Target, the large ribosomal subunit protein bL21 from an unclassified Candidatus Omnitrophota bacterium: MFAIIQTGGKQYKVKPGDELQIERISHGKSKSLKLDRVLLYSKDGEFQTGSPFLKGAYCEAEVLSQVQGPKVISFKYIRRKKSATKIGHRQKYLKVKIKTIHTS

Starting binder, a nanobody numbered sequentially rather than by an antibody scheme: EVQLLESGGGEVQPGGSLRLSCAASGFTDYESIDSWYRQAPGKQREWVSVIDSGGNTGYAESVKGRFTISRDNAKNTLYLQMSSLRAEDTAVYYCAKWVFRGPPADMYWGQGTLVTVKP

Backbone model:
């Protein structure tokens, strides 16, 4: 039994018990996260697919921690002043554990 | 690096048959899930069929009993046997592959092959 979910523009094959790192999304004060963009669900050799997302399906996950990615440096050029501004950035991620996969 | 190349499209009369092929190159021993999609003019791309690494298959309701997905792992080639074709099956057909090297999955698309069922 597994699902393919989409979050942060990326796709993940998941099953209960899996740990994965996803791009940060809002979860309020709850340690529980609902991932409702399910592209495909498979159980006992049977498939359900969405157009594009399977209605009523979601993956329940536990937020374990927030993690930062590597620092990315970019330059902002201001034409009128003929100057460049160096901007550092770190993409934020959530480490999550997949708990259950629900289908309607 | 990974390339998918569809072939086998063409014109056919209603009730006719076609076999589409999707040759994959640049792959290694990673698990994958292979699928066919189609897009009719002016419509959204829709899923047609899927086959997983264990050989389990799935079909959209509109094609069940008429289309058969299969795969030849020795040739690294995905097939779609289409029979009892209807005008509504006219579309560009795409193969797609999810490759599971690690999270996230890598998804690849072919260029598409046109199937036209003439009334």
């Amino acid at each position: 039994m597994f699902a393919i979910i989409q979050t942060g523009g990326k796709q993940y094959k998941v099953k209960p018990g899996d740990e994965l790192q996803i791009e940060r999304i809002s979860h309020g004060k709850s340690k529980s996260l609902k991932l409702d963009r399910v592209l495909l669900y498979s159980k006992d050799g049977e498939f359900q697919t969405g157009s594009p997302f399977l209605k009523g399906a979601y993956c329940e996950a536990e937020v374990l921690s927030q993690v930062q990615g590597p620092k990315v440096i970019s330059f902002k050029y201001i034409r009128r002043k003929k100057s460049a501004t160096k901007i550092g950035h770190r993409q934020k991620y959530l480490k999550v554990k997949i708990k259950t996969i629900h289908t309607s | 690096e990974v390339q998918l190349l569809e072939s086998g499209g063409g014109e056919v009369q209603p009730g006719g048959s076609l076999r589409l092929s999707c040759a994959a190159s640049g792959f290694t021993d990673y698990e994958s899930i292979d699928s066919w999609y189609r897009q009719a003019p002016g419509k959204q791309r829709e899923w047609v069929s899927v086959i997983d690494s264990g050989g389990n298959t799935g079909y959209a309701e509109s094609v069940k009993g008429r289309f058969t997905i299969s795969r030849d792992n020795a040739k690294n080639t995905l097939y779609l046997q289409m029979s009892s074709l209807r005008a509504e099956d006219t579309a560009v057909y795409y193969c797609a592959k999810w490759v599971f090297r690690g999270p996230p999955a890598d998804m690849y698309w072919g260029q598409g092959t046109l199937v036209t069922v003439k009334p």

The site lay mostly on the target's strands. The nanobody's CDR3 ran along target Lys10 to Lys13 and reached a hydrophobic patch of Ile4, Leu39 and Leu40. CDR2 gathered around target Phe47, CDR1 met Phe2 and Lys13, and framework Trp47 rested on target Thr49.

All structures and binding effects here were predicted by a model, so please don't take them as experimental results. Each variant was built on the best design up to that point, which I call the reference.

## Ile33Leu

Binder Ile33, in CDR1, lay against target Phe2. Swapping it for leucine left the predicted hold on the target about as it was, and the starting design stayed the reference.

Leu33 touched target Leu40 and Phe47 instead, while binder Trp98 stopped packing against target Gln11. This looked like an even trade of contacts.

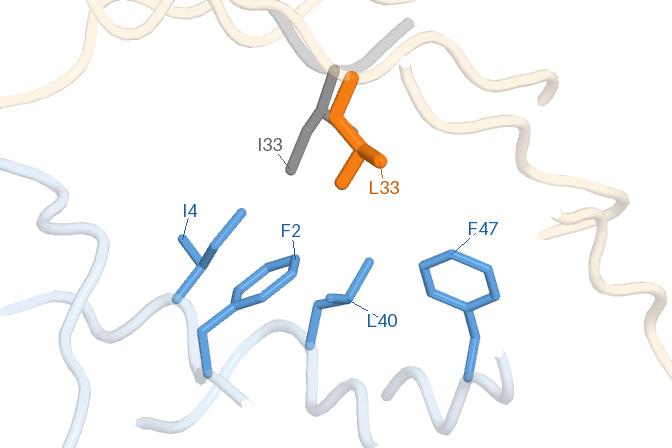
Ile33Leu, with the old side chain in gray, the new one in orange and target Phe2, Ile4, Leu40 and Phe47 in blue. Dashes in these pictures mark polar contacts in a single prediction; the discussion ignores those that don't recur across predictions.

## Thr57Met + Phe100Tyr

CDR2 Thr57 only grazed target Gly45 and Phe47, whereas CDR3 Phe100 leaned on target Lys13. The double mutant's computed affinity was far lower than the reference's.

No reliable bound structure emerged. The added hydroxyl may have been costly to bury at position 100, but the two mutations could not be judged separately.

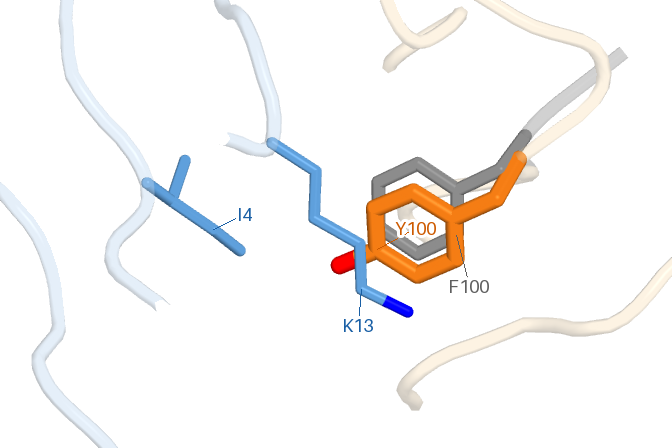
Phe100Tyr beside target Ile4 and Lys13.

## Val50Trp

Val50, in CDR2, sat against the ring of target Phe47. Predicted binding by the tryptophan variant trailed that of the reference.

The model could not settle on a placement for this binder. Tryptophan is much larger than valine, so crowding around target Phe47 was a plausible cause.

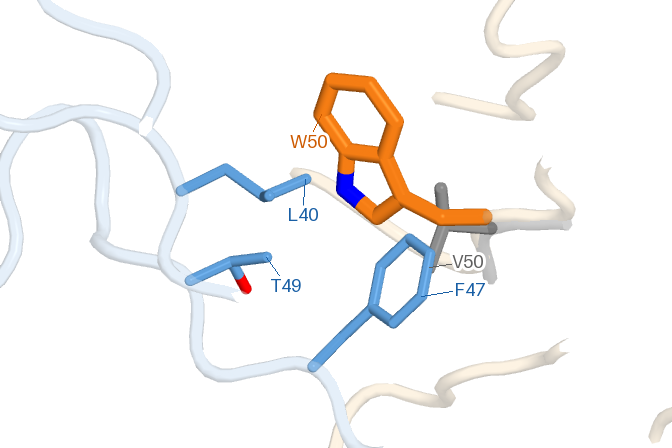
Val50Trp with target Leu40, Phe47 and Thr49.

## Pro104Arg

CDR3 Pro104 rested on target Lys10 and Tyr12. Arginine here tightened the modelled hold, and this variant became the reference.

Arg104 kept both partners, and the gains appeared next door. Binder Pro103 gave up target Tyr12 but formed a backbone-to-backbone hydrogen bond with Lys13, and binder Ala105 settled against target Gln11 and Tyr12. Removing proline's ring probably let the loop lie better along the strand. Charge attraction was an unlikely explanation, since the neighbouring target Lys10 is also positive.

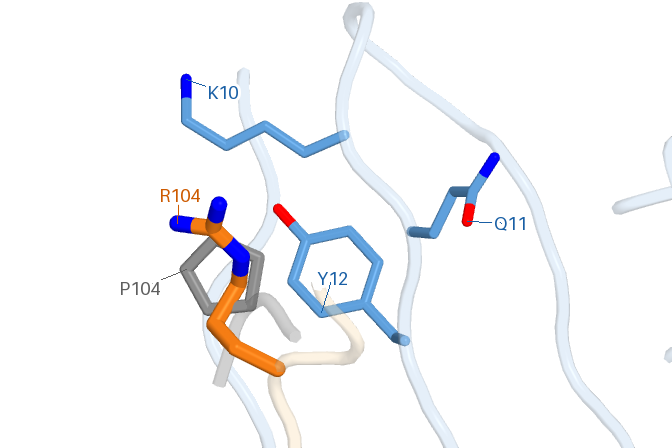
Pro104Arg alongside target Lys10, Gln11 and Tyr12.

## Ile33Tyr

Binder Ile33, still touching target Phe2, was changed to tyrosine. Affinity, as computed, fell far below that of the reference.

Tyr33 touched both Phe2 and Phe47 on the target, so the contacts alone did not explain the loss. Since leucine had been tolerated, the space may have suited a medium aliphatic side chain better than a long, rigid ring with a polar tip.

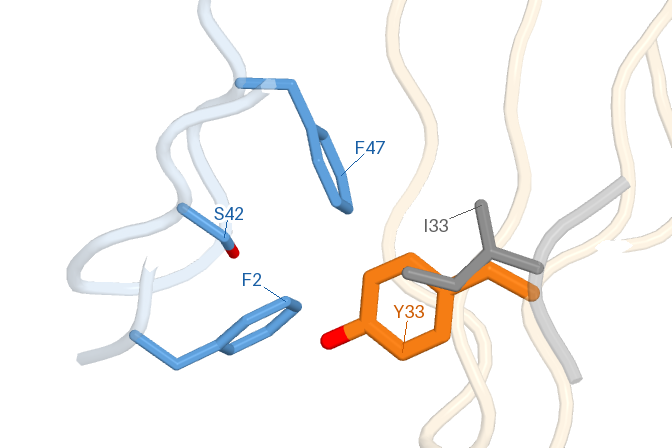
Ile33Tyr among target Phe2, Ser42 and Phe47.

## Gly58Val + Trp98Glu

CDR2 Gly58 just brushed target Phe47. CDR3 Trp98 covered target Ile4, Leu39 and Leu40 and hydrogen-bonded to Gln11. With both replaced, predicted binding lagged far behind the reference.

There was no trustworthy pose to inspect. Putting a carboxylate against a hydrophobic patch was the likelier problem, because it would shed water with little in return, although Val58 may also have contributed.

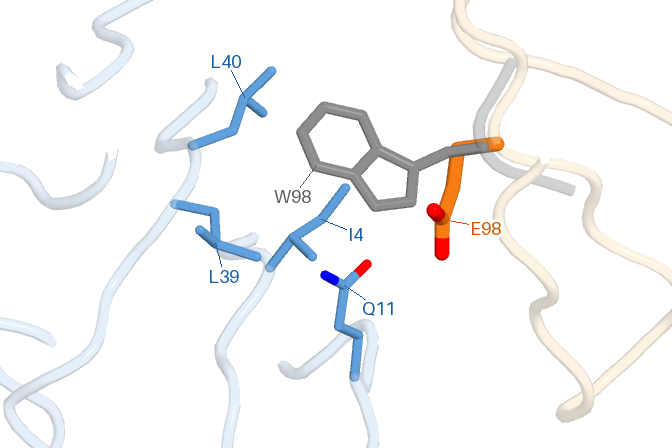
Trp98Glu, laid onto the earlier design's pose, with target Ile4, Gln11, Leu39 and Leu40.

## Trp98Val

Here binder Trp98 alone was changed, putting valine over the same patch. The hold on the target was predicted to be much looser than the reference's.

Val98 made only glancing contact with target Ile4 and lost Leu39, Leu40 and the hydrogen bond to Gln11. Being hydrophobic was apparently not enough without the reach and broad face of the indole.

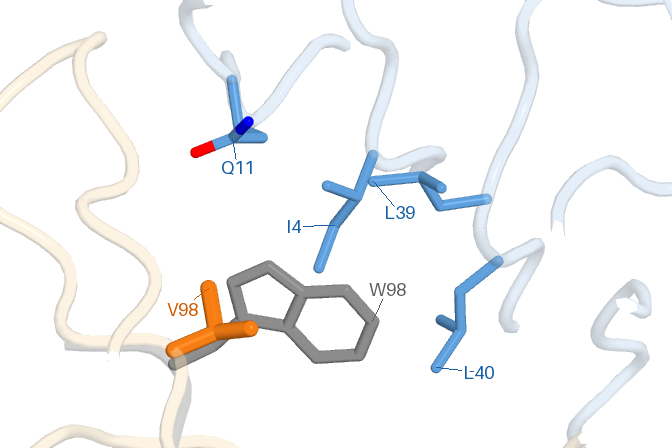
Trp98Val facing target Ile4, Gln11, Leu39 and Leu40.

## Glu31Trp + Trp98Tyr

This pair replaced CDR1 Glu31, which formed a salt bridge with target Lys13, and binder Trp98 on the hydrophobic patch. The variant's modelled affinity was far lower than that of the reference.

Trp31 found no stable partner. Tyr98 kept target Ile4 and Leu39 but lost Leu40 and the Gln11 hydrogen bond, although binder Ile33 picked up Leu40. The missing salt bridge, the smaller ring or both could have been responsible.

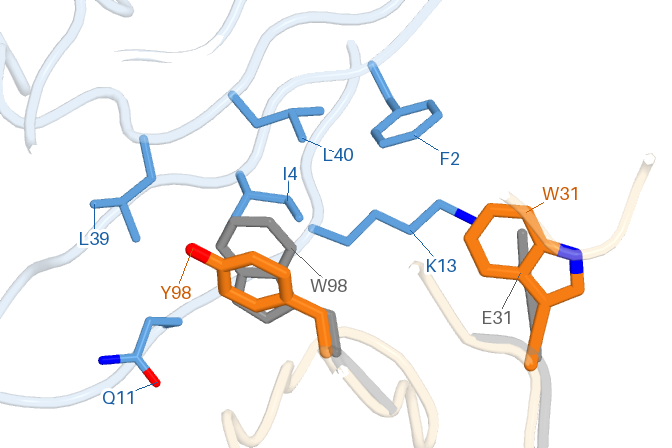
Glu31Trp + Trp98Tyr with target Phe2, Ile4, Gln11, Lys13, Leu39 and Leu40.

## Phe100Trp

In the reference, binder Phe100 lay against target Ile4 and Lys13. Binding with tryptophan there was predicted to fall short of the reference.

Trp100 retained target Lys13 but not Ile4, and binder Ala105 no longer packed against target Gln11. The larger ring probably fitted less neatly and disturbed the rest of the loop.

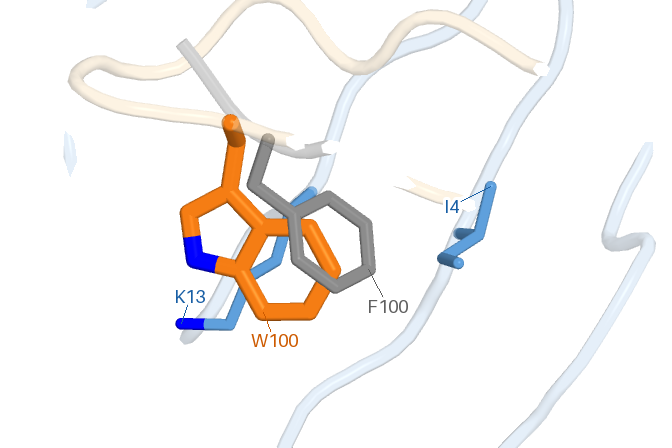
Phe100Trp next to target Ile4 and Lys13.

## Glu31Asp + Met107Tyr

Binder Glu31 paired with target Lys13, and CDR3 Met107 skimmed target Gln11. Together these mutations left the computed hold essentially unchanged, and neither was kept.

Asp31 preserved the salt bridge despite being a carbon shorter, and Tyr107 stayed at the fringe of target Gln11. Charge may have mattered more than length at position 31.

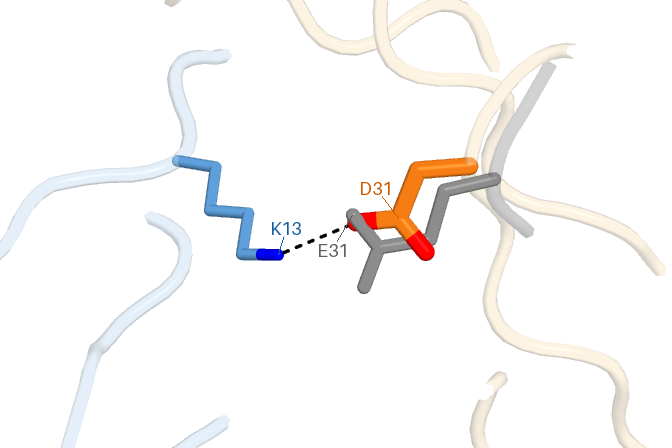
Glu31Asp opposite target Lys13.

## Met107Thr

Binder Met107, with its light touch on target Gln11, was next changed by itself to threonine. Affinity seemed lower than the reference's in the prediction.

Thr107 actually gained a hydrogen bond to Gln11, so the contacts gave no clear reason. An exposed hydrogen bond often just replaces one to water, and the larger methionine or tyrosine may have supported the loop better.

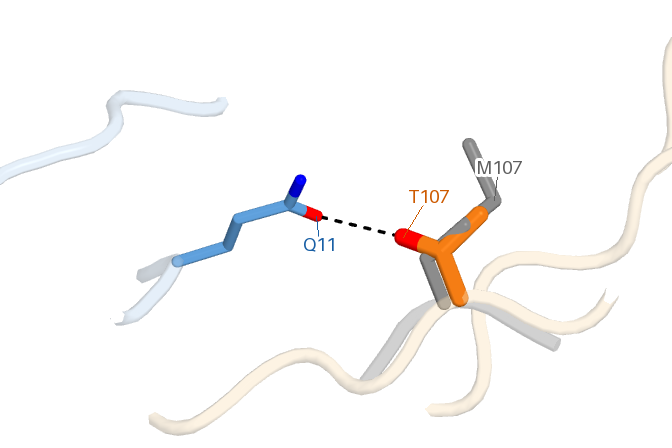
Met107Thr near target Gln11.

## Glu31Asp + Gly58Tyr

This variant shortened binder Glu31, the partner of target Lys13, and added a ring at binder Gly58, on the edge of target Phe47. Its predicted binding resembled that of the reference, which stayed in place.

Tyr58 spread over target Gly45, Glu46 and Phe47, but binder Asp52 and Asn56 lost their packing in that area, and Asp31 now scarcely reached Lys13. Gains and losses appeared to cancel.

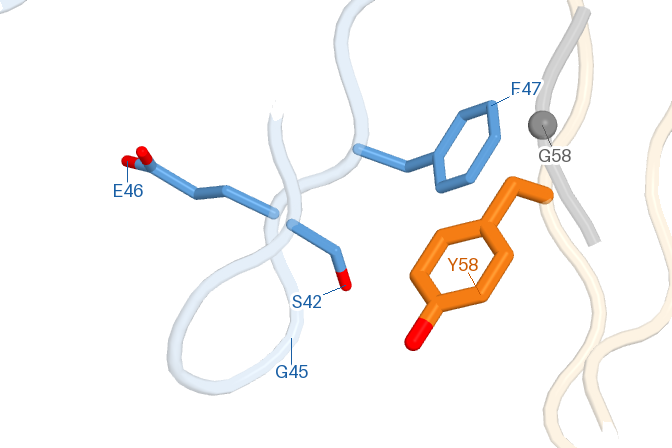
Gly58Tyr with target Ser42, Gly45, Glu46 and Phe47.

## Asn56Asp + Thr57Arg

In CDR2, Asn56 lay on target Gly45 and Phe47, while Thr57 hardly met Phe47. The two mutations left the modelled hold about where it had been, and were not carried forward.

Asp56 kept the same partners, and Arg57 only brushed them. Neither new charge formed a salt bridge with the target, which may be why little changed.

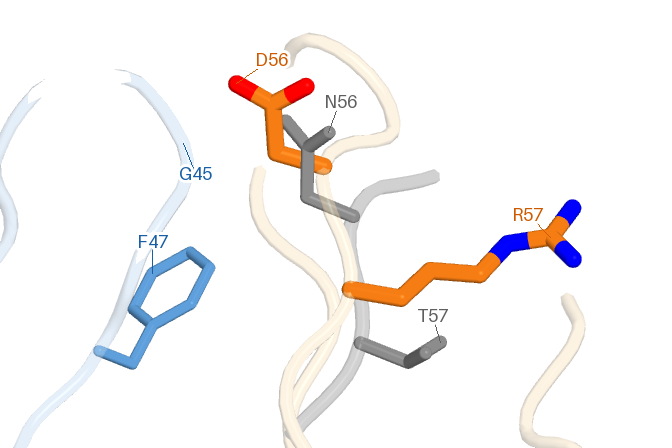
Asn56Asp + Thr57Arg beside target Gly45 and Phe47.

## Ala105Ile

CDR3 Ala105 shared a backbone hydrogen bond with target Gln11 and nestled against Gln11 and Tyr12. With isoleucine there, the expected affinity was lower than the reference's.

Ile105 kept all of that and added target Ile4 and Lys13, and binder Met107 closed in on Gln11. The extra contacts did not account for a loss. Perhaps the branched side chain was squeezed into a space suited to a methyl group.

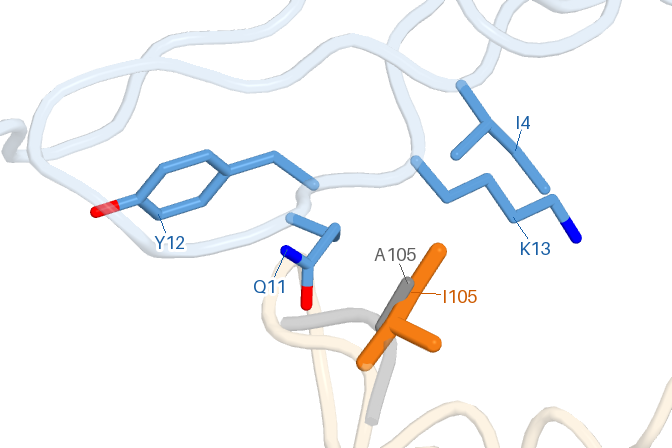
Ala105Ile against target Ile4, Gln11, Tyr12 and Lys13.

## Phe100Asp

Aspartate replaced binder Phe100, whose ring contacted target Ile4 and Lys13. Computed binding trailed the reference by a wide margin.

The complex could not be modelled with confidence. An acid near a lysine might sound attractive, but lysine also has a long hydrocarbon stem. The phenyl ring probably served to cover that stem and Ile4, which aspartate could not do.

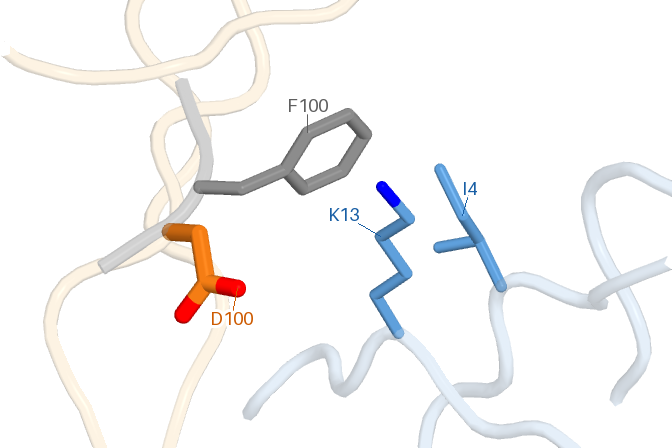
Phe100Asp with target Ile4 and Lys13.

## Asp52Val + Thr57Met

CDR2 Asp52 pressed on target Phe47, which binder Thr57 touched only lightly. Mutating both loosened the predicted hold relative to the reference.

Val52 and Met57 met Phe47 much as their predecessors had, but binder Asn56 lost target Gly45. Asp52 may have helped shape the CDR2 turn, though neither mutation was tested alone.

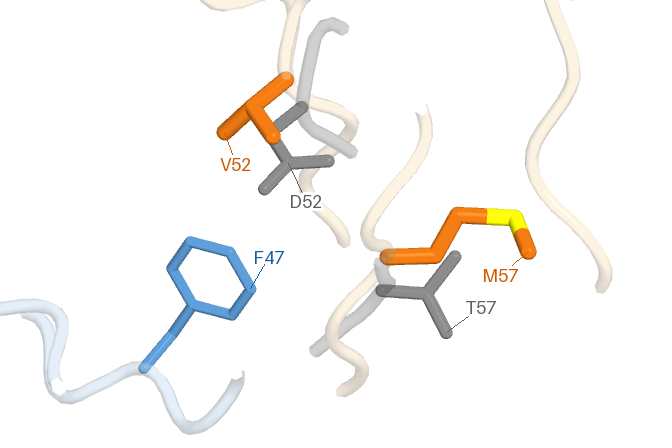
Asp52Val + Thr57Met around target Phe47.

## Pro103Tyr

CDR3 Pro103 had a backbone hydrogen bond to target Lys13 and leaned on Leu20. The tyrosine variant's predicted affinity was higher than the reference's, and it took over as the reference.

Tyr103 kept both interactions, extended across target Asp18 and Glu19, and hydrogen-bonded to the Glu19 backbone. It likely helped by reaching fresh surface while leaving the strand pairing intact.

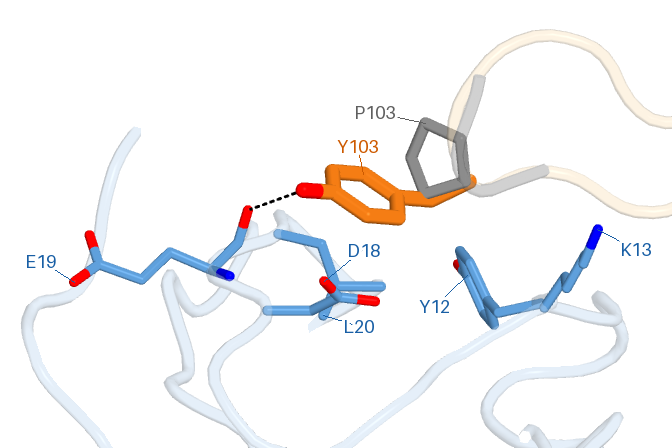
Pro103Tyr with target Tyr12, Lys13, Asp18, Glu19 and Leu20.

## Ile33Leu + Asp106Asn

Binder Ile33 touched target Phe2, while CDR3 Asp106 had no lasting contact with the target. Modelled binding by the double mutant surpassed that of the reference, and both mutations were kept.

Leu33 again moved to target Leu40 and Phe47, and Asn106 still had no steady partner. Ile33Leu alone had been neutral in the starting design, so the gain could have come from removing the charge, from leucine suiting the altered CDR3, or from both. The contacts did not decide it.

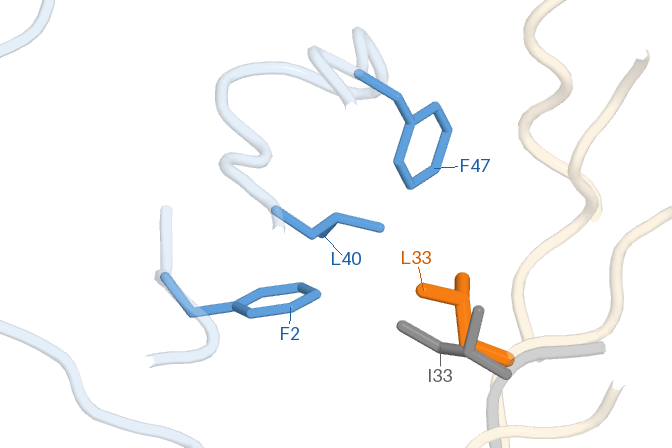
Ile33Leu among target Phe2, Leu40 and Phe47.

## The resulting design and what the target favored

The best design carried Ile33Leu + Pro103Tyr + Pro104Arg + Asp106Asn: EVQLLESGGGEVQPGGSLRLSCAASGFTDYESLDSWYRQAPGKQREWVSVIDSGGNTGYAESVKGRFTISRDNAKNTLYLQMSSLRAEDTAVYYCAKWVFRGYRANMYWGQGTLVTVKP

It was predicted to bind far better than the starting nanobody, with a confidently modelled interface.

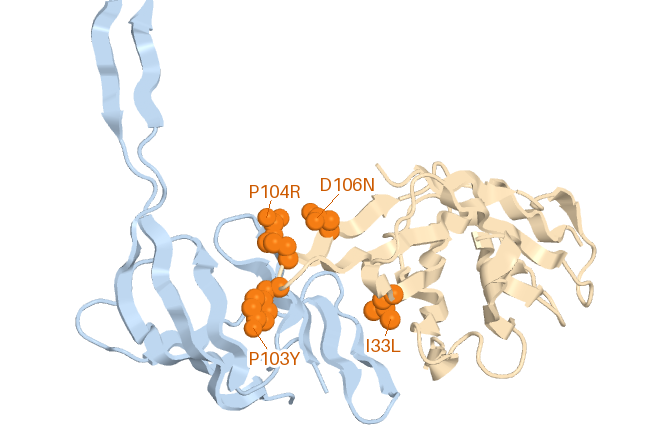
The whole final complex, with the target in pale blue, the binder in pale orange and side chains that differ from the start as orange spheres.

The predictions favored a CDR3 paired with the target strand, through backbone hydrogen bonds from binder positions 103 and 105 to target Lys13 and Gln11. That stretch did best with tyrosine at 103 reaching target Asp18 to Leu20, arginine in place of proline at 104, and a small alanine at 105. Beside it, the preferred residues were tryptophan at 98 over target Ile4 and Leu39, and phenylalanine at 100 against target Ile4 and Lys13.

Outside CDR3, the favored designs kept an acid at binder position 31 for target Lys13 and a medium aliphatic residue at 33. Compact binder Val50, Asp52 and Asn56 surrounded target Phe47, while positions 56 to 58 accepted some changes without benefit.

The predictions argued against shrinking or charging the aromatics at 98 and 100, putting threonine at 107, and adding bulk at 33, 50, 100 or 105, even where the larger side chain touched more of the target.